How can an antibody grip a largely helical surface where tyrosine rings lie among charged side chains and exposed backbone groups? It has to cover the rings while finding partners for the polar atoms it buries. That is the problem at this site on large ribosomal subunit protein mL67 (mhr1) from Schizosaccharomyces pombe.

The target sequence is: MLEKNKYLYIFRHIQTNQVLLSQGNVLKKTALFQLPYPLQKPVAPNGMRPAKLRKDHWVPLLKVEFPNESMFQSVFMQLLNYRKYRSVQPLTSDLLKLPIPVRRRKIMRQEVPNTIADLADILNKEKFPENSVRLQLSDKSDSEYADWPPSVQIDSEEIKLSRGFREKTTVDEAR

The starting antibody Fv is: VH: QVTLKESGPTLVKPTQTLTLTCTFSGFSLSTWGVGVAWIRQPPGKALEWLAHIDWDDDKRYYPALKNRLTITKDTSKNQVVLTMTNMDPVDTATYYCARIRYYDSSGYFDYWGQGTLVTVSS VL: EIVLTQSPDFQSVTPKEKVTITCRASQSIGSYIHWYQQKPDQYPKLLIKYASQSFSGVPSRFSGSGSGTDFTLTINSLEAEDAATYYCQQYDSLPLTFGQGTKVEIK

This is the structural model for those sequences.
């Protein structure tokens, strides 16, 4: 039935490195509205929106377990606000010198490190209890994009999700 | 743990070429999104960026000095080398190497070496 | 080239009091400003990146704010170990530039 959601799921596109934030371990088509530069062919005149969610193109980047739903909602909304804040910043002069296709690709490649840095900055400012937030990454070296507060426990086990449909948790393995 | 350390001569005569080596550990320049920079500080004065080299071999130089500067890397040795030609007494400064990282395309220096004082005099 | 002008050049402050350091850019640079602390005879250490994001291990009494041309570093309650010179640095445009520095002393 309805469970209180206390999990944040973040997905990465396998080719572009764009990022999608999700409240569930399965991406919904509406998540594509988060993309400023949609993955589309020049078939649709409606602009930047992709035609369809290709679930096989999106892989887990990280998962965060919060102590409760309230903390999850606060962090989730702040992450969305951080992304919006960056989207309205003027581009650096280095980016403006690049041809538009190169510039867009370079901006998209920054989404993974920027999102991880955003999460860490939010968690550093929230002052959660020590070890109260569990972070699990698909690639543990991605934790190097940020400096984590004592509230964060980085799981030694990497995410073993295929397309994000199924995950094996320690609760399910509870012995 | 990330560490950087500068090495090279501490005394250089005018017109000579300075070669400084930055040896670092705790990260690799084969990793996306990092670089190594050289910054100097004349005694009692502000910090001055000289050059940096990124993981993808992109190189940037302070424009007024670019004809005197060359920055290179050896990823297998975790080293970055700065060469500065035609040294002058005004170039006397503490020379730092630092790791450059990026957020929203803006670079900042999160880890620094201890610095090495280079004196240029006859 | 973007000039960063810090104010004041120097301040002597009683312990536990608030310190405010400003950095003004010669043109708009968004949030592309970073702050460093340099104690005497030491290398600089990163405090704040991207105007307001704290670096790891930086005490919570340090905070940054601002966008565009006017930026502020604040030390809420000055501690003895905070006596240092503070620098702002921009990377909106090359060349990368630093402010002239603000020296903070304990009164």
């Amino acid at each position: 039935m309805l469970e209180k959601n206390k999990y944040l799921y973040i997905f990465r596109h396998i080719q572009t490195n764009q990022v999608l934030l999700s409240q569930g371990n399965v991406l919904k088509k509406t998540a594509l509205f988060q993309l400023p530069y949609p993955l589309q062919k020049p078939v649709a005149p409606n602009g930047m929106r992709p035609a369809k969610l290709r679930k096989d193109h999106w892989v887990p980047l990280l998962k965060v377990e919060f102590p409760n739903e309230s903390m999850f909602q606060s962090v989730f909304m702040q992450l969305l606000n951080y992304r919006k804040y960056r989207s309205v910043q003027p581009l650096t002069s280095d980016l403006l010198k690049l041809p538009i296709p190169v510039r867009r690709r370079k901006i998209m490649r920054q989404e993974v490190p920027n999102t991880i840095a955003d999460l860490a900055d939010i968690l550093n400012k929230e002052k959660f209890p020590e070890n109260s937030v569990r972070l699990q990454l698909s690639d543990k070296s991605d934790s190097e994009y940020a400096d984590w507060p004592p509230s964060v426990q980085i799981d030694s086990e990497e995410i073993k999700l295929s397309r994000g449909f199924r995950e094996k948790t320690t609760v399910d393995e509870a012995r | 743990q990330v560490t950087l350390k500068e090495s090279g001569p501490t005394l250089v005569k005018p017109t000579q070429t300075l070669t400084l080596t930055c040896t670092f550990s705790g990260f690799s320049l084969s990793t996306w999104g990092v670089g190594v920079a050289w910054i100097r500080q004349p005694p009692g004065k502000a910090l001055e960026w000289l050059a940096h080299i990124d993981w993808d071999d992109d190189k940037r130089y302070y424009p007024a000095l670019k004809n005197r500067l060359t920055i290179t890397k050896d990823t297998s040795k975790n080293q970055v080398v700065l060469t500065m030609t035609n040294m002058d007494p005004v170039d006397t400064a503490t020379y730092y190497c630092a790791r450059i990282r990026y957020y929203d395309s803006s670079g900042y220096f999160d880890y620094w070496g201890q610095g090495t004082l280079v004196t240029v005099s006859s | 080239e973007i000039v960063l002008t810090q104010s004041p050049d120097f301040q002597s402050v009683t312990p536990k009091e608030k310190v405010t350091i400003t950095c003004r850019a010669s043109q708009s640079i968004g949030s592309y400003i970073h702050w460093y602390q340099q104690k005497p005879d030491q290398y600089p250490k990163l405090l704040i990146k991207y105007a307001s994001q704290s670096f790891s291990g930086v005490p919570s009494r340090f905070s940054g704010s601002g966008s565009g041309t006017d930026f502020t570093l604040t030390i809420n309650s000055l501690e003895a170990e905070d006596a240092a010179t503070y620098y702002c640095q921009q990377y909106d445009s090359l060349p990368l530039t630093f402010g002239q520095g603000t020296k903070v002393e304990i009164k």

All structures and binding effects here are computed rather than measured. Binder residues carry HC or LC, for heavy or light chain, and unprefixed residues belong to the target. Numbering runs sequentially along each chain, without an antibody numbering scheme. Each variant is made from the best design so far, called the parent.

Following HC W32Y and HC Y102F, how does the binder compare with the starting design? It is predicted to bind better, and becomes the parent. In CDR-H1, the tryptophan lies against R109, Q110 and P113, while the smaller tyrosine keeps P113 and reaches Y145, plausibly a good partner for its ring. HC 102, in CDR-H3, makes no lasting contact in either form. This variant alone cannot divide the credit.

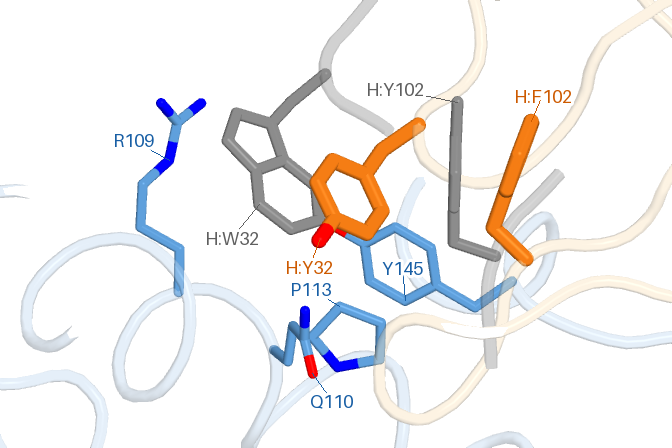
HC W32Y and HC Y102F are shown with R109, Q110, P113 and Y145, with old side chains gray, new ones orange and target residues blue. Here and below, any dashes link polar atoms that lie close in one sampled model; the text counts only contacts that most of the models share.

Is binding better after HC F102L, HC S105Y and HC Y111L, all in CDR-H3? No, it is predicted to be far worse. The tyrosine at HC 105 reaches K106 but gives up serine's hydrogen bonds to Q110, and nearby HC Y103 loses its hold on R86. Neither leucine engages the target. The added bulk may disturb the loop, though any of the substitutions could contribute.

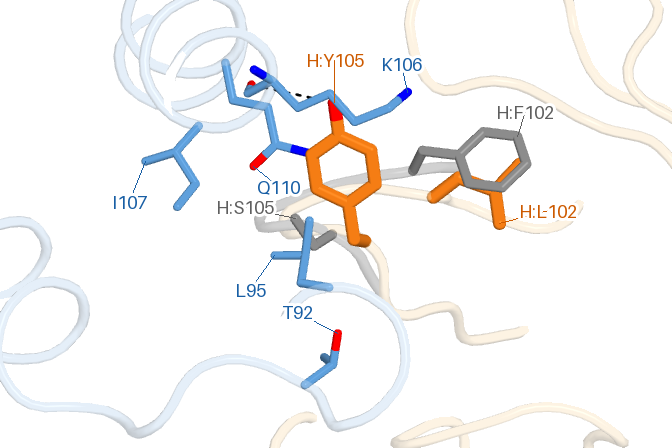
HC S105Y and HC F102L are shown with L95, K106 and Q110.

Is the variant with HC T31K and HC F102Y a stronger binder than the parent? No, it is modelled as far weaker. In CDR-H1, threonine's hydrogen bond to E144 gives way to lysine salt bridges with D139 and D142, while HC Y102 only grazes N114. Elsewhere, HC R99 loses its salt bridge to D147 and LC L94 its hydrogen bond to D94. The new charge pairs may come at the expense of established contacts.

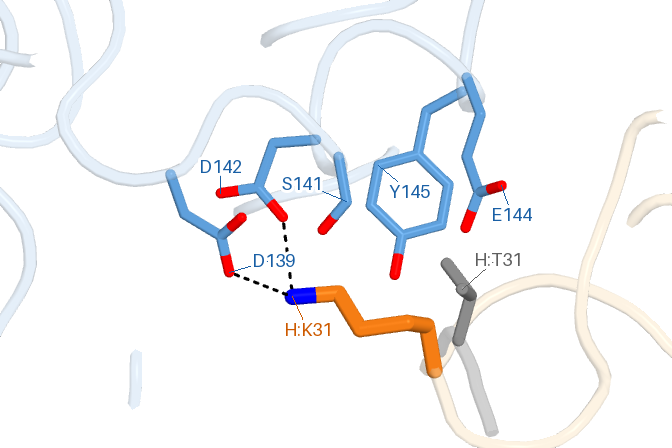
HC T31K is shown with D139, D142, E144 and Y145, the old binder overlaid on the new pose.

Following HC F102Y alone, how does binding compare? It is predicted to be better, making this the parent. The restored tyrosine has no steady target contact, so its benefit may be indirect; LC Y50 now rests on Y85. Only HC W32Y separates this design from the start, which supports that substitution. The comparison also points to HC T31K as the liability in the previous variant.

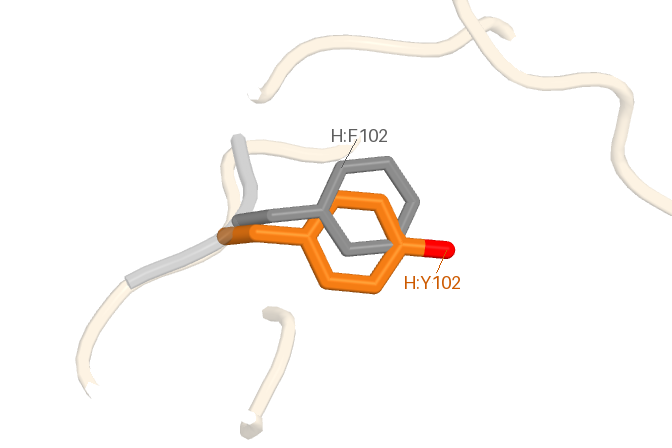
HC F102Y is shown, with no target residue near enough to draw.

Is binding better after HC Y103W in CDR-H3, together with LC S93R and LC L94N in CDR-L3? No, the prediction is far worse. In the parent, HC Y103 hydrogen-bonds to R86 and D118 and nestles against N114 and A117, while LC L94 bonds to D94 through backbone. Tryptophan is larger and lacks the hydroxyl, making it a reasonable suspect. However, the variant cannot be placed reliably on the target, so its contacts and the cause remain unknown.

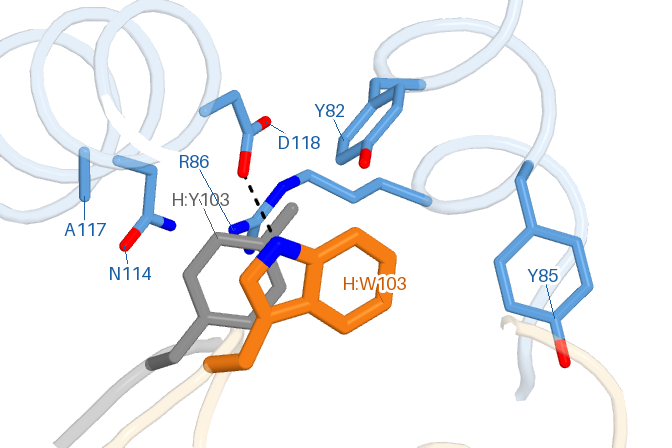
HC Y103W is shown with R86, N114, A117 and D118.

Do HC Y102T, HC S105H and HC Y108W, all in CDR-H3, make a stronger binder? No, it is expected to be weaker. Histidine at HC 105 touches L95, K106 and Q110 but, like tyrosine earlier, loses the hydrogen bonds to Q110. HC T102 merely brushes Q110, and HC W108 finds no steady partner. A small polar residue seems to suit HC 105, although neither replacement is tested alone.

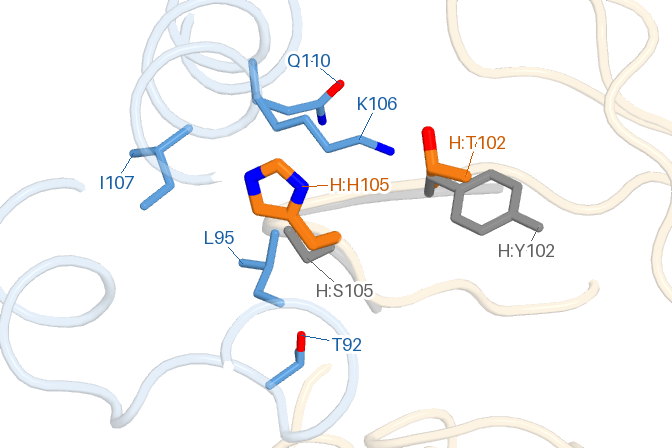
HC S105H and HC Y102T are shown with L95, K106 and Q110.

Following HC H52L in CDR-H2, how does the binder compare with the parent? Its predicted binding is slightly worse. Neither side chain holds the target, yet LC S31 loses its hydrogen bond to Y85 and LC Y50 its packing there. Local contacts do not explain the result.

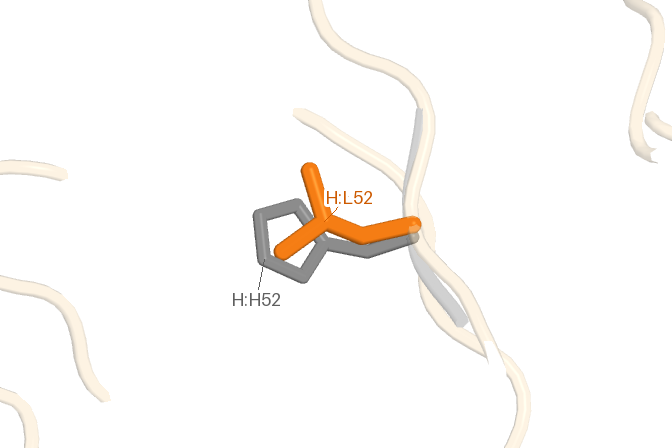
HC H52L is shown, with no target residue within drawing range.

Is binding better after HC D104E in CDR-H3, or not? It is computed to be worse. Aspartate forms a salt bridge with K41, leans on R86 and makes a backbone hydrogen bond to N114. Glutamate, one methylene longer, trades the K41 bridge for one with R86 and adds hydrogen bonds to Q110 and N114. Losing K41, or restraining a more flexible side chain, may outweigh those additions.

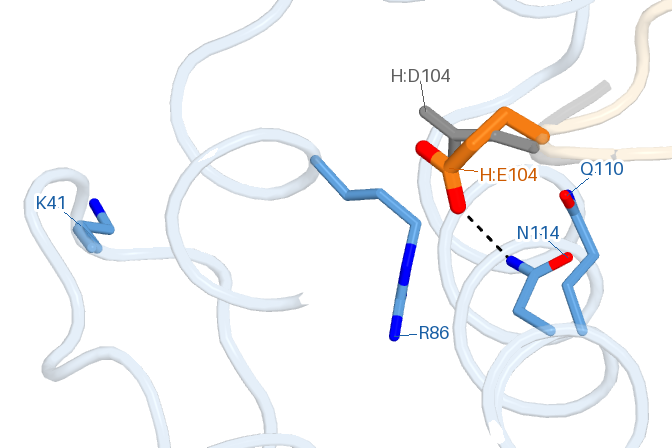
HC D104E is shown with K41, R86, Q110 and N114.

Is the variant with HC D104Y, HC Y111K and LC S54W a stronger binder? No, it is predicted to be far weaker. Tyrosine at HC 104 lies against Y85, R86 and Q89 but has no charge to offer K41. The binder shifts, separating HC Y103 from R86 and HC Y32 from Y145. The other two positions stay peripheral, so suspicion falls on HC D104Y, without proof.

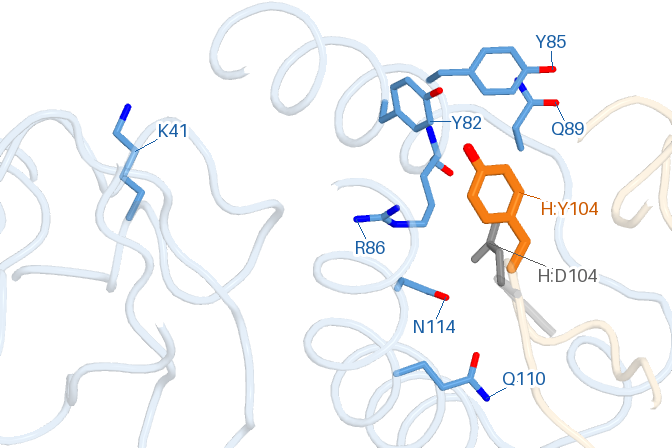
HC D104Y is shown with K41, Y85, R86 and Q89.

Following HC T31K, LC S31Y and LC Q53R, how does binding compare? It is predicted to be better, and all three pass into the new parent. In CDR-L1, LC Y31 replaces hydrogen bonds to Y85 and Q89 with ring packing against both. In CDR-L2, a loosely engaged glutamine becomes an arginine that rests on Y82 and pairs with D118.

HC K31 now forms a salt bridge with E144, the threonine's partner, instead of D139 and D142. Its effect may depend on the rest of the interface, or the LC substitutions may outweigh its cost.

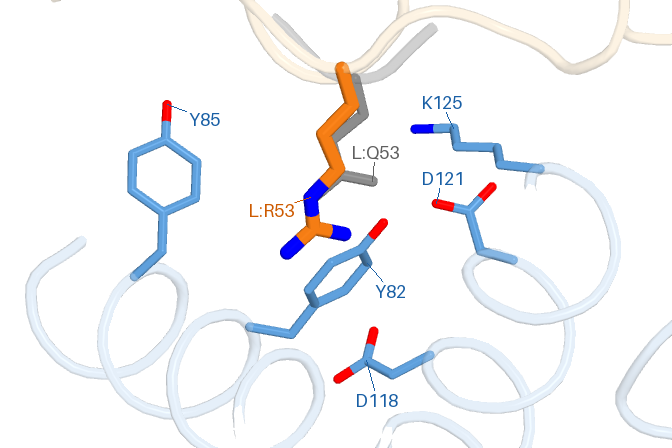
LC Q53R is shown with Y82, D118, D121 and K125.

Is binding better after HC D54Y in CDR-H2 and HC Y108W? No, it is essentially unchanged in the prediction, so the parent stays. Neither position has a steady target contact before or after. HC Y102 gains a hydrogen bond to Q110 while HC R101 loses one to the Y145 backbone, changes that may cancel.

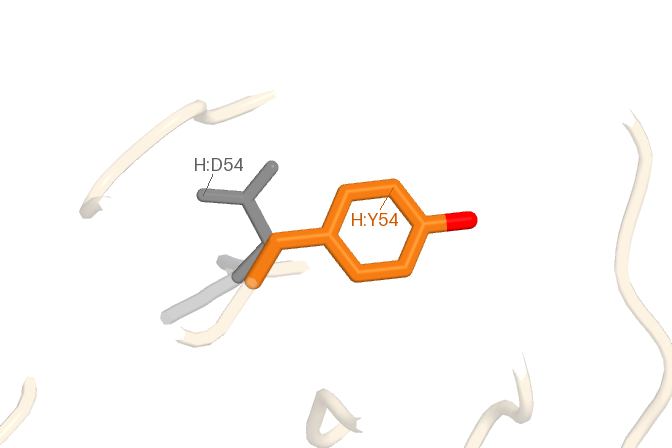
HC D54Y is shown, with no target residue close enough to include.

Is the variant with HC R101K, LC Y50W and LC D92N a stronger binder? No, it is modelled as weaker. In CDR-H3, arginine holds both D147 and the Y145 backbone, whereas lysine bonds only to the E144 backbone. In CDR-L3, asparagine keeps hydrogen bonds to target S93 but loses aspartate's packing and its backbone bond to D94. LC W50 loses a faint contact with Y85. Even conservative substitutions can thin a polar network, though their separate costs are unknown.

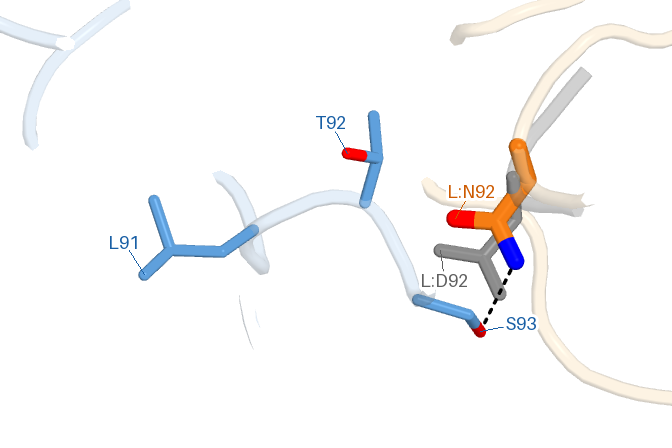
LC D92N is shown with target L91, T92 and S93.

Following HC D54Y, HC I100L and LC S93D, how does the binder compare? It is expected to bind comparably, and the parent is retained. Neither HC position engages the target. LC D93 gains a salt bridge to K97 that serine lacks, but sits near the like charge of D94, and LC L94 loses its bond to D94. Attraction and repulsion plausibly offset each other.

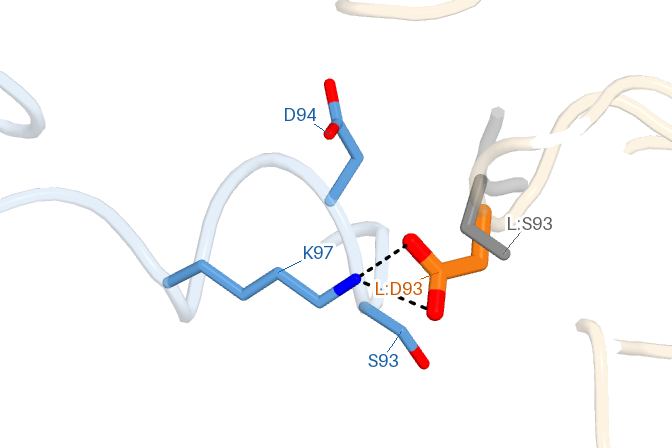
LC S93D is shown with target S93, D94 and K97.

Is binding better after HC K31R, or not? Predicted binding is about the same, so lysine stays. Arginine exchanges the E144 salt bridge for one with D147 and bonds to the backbone of E144 and A146. Meanwhile, HC R101 loses its bond to Y145 and LC R53 its bridge to D118, suggesting an even trade.

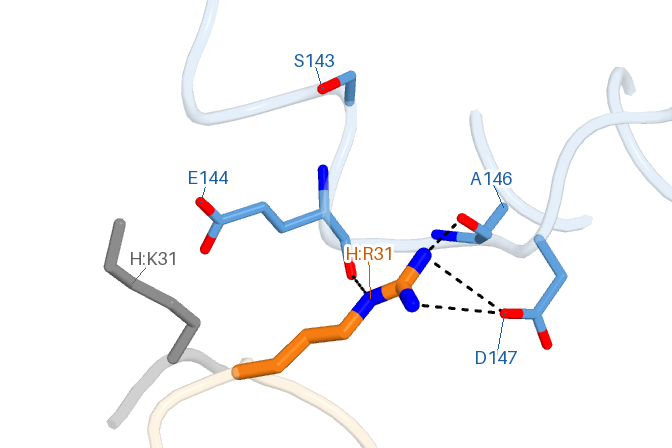
HC K31R is shown with E144, A146 and D147.

The best design overall carries HC T31K, HC W32Y, LC S31Y and LC Q53R. It is predicted to bind far better than the start, with a confidently modelled interface.

Its sequence is: VH: QVTLKESGPTLVKPTQTLTLTCTFSGFSLSKYGVGVAWIRQPPGKALEWLAHIDWDDDKRYYPALKNRLTITKDTSKNQVVLTMTNMDPVDTATYYCARIRYYDSSGYFDYWGQGTLVTVSS VL: EIVLTQSPDFQSVTPKEKVTITCRASQSIGYYIHWYQQKPDQYPKLLIKYASRSFSGVPSRFSGSGSGTDFTLTINSLEAEDAATYYCQQYDSLPLTFGQGTKVEIK

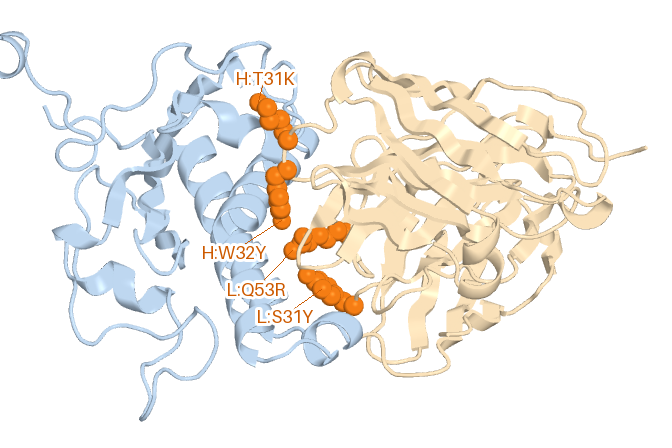
The whole complex is shown with the target pale blue, the binder pale orange and the side chains that differ from the start as orange spheres.

What, then, does this target want? The predictions favor keeping the center of CDR-H3: tyrosine at HC 103 for R86 and D118, a short acid at HC 104 beside R86, and a small hydrogen-bonding serine at HC 105 for Q110. Around E144 and D147, they favor the positive charges of HC R99 and HC R101, with lysine or arginine at HC 31 accepted alongside the LC substitutions. Tyrosine at HC 32 covers P113 and Y145.

On the light chain, the favored combination puts a ring at LC 31 against Y85 and Q89, and arginine at LC 53 against Y82 and D118, while LC Y32, LC D92 and LC L94 hold the stretch from P90 to D94. The predictions argue against enlarging HC 103 through HC 105, and show no gain from larger rings at positions clear of the target. They also discourage adding a salt bridge when it displaces established contacts or brings like charges together.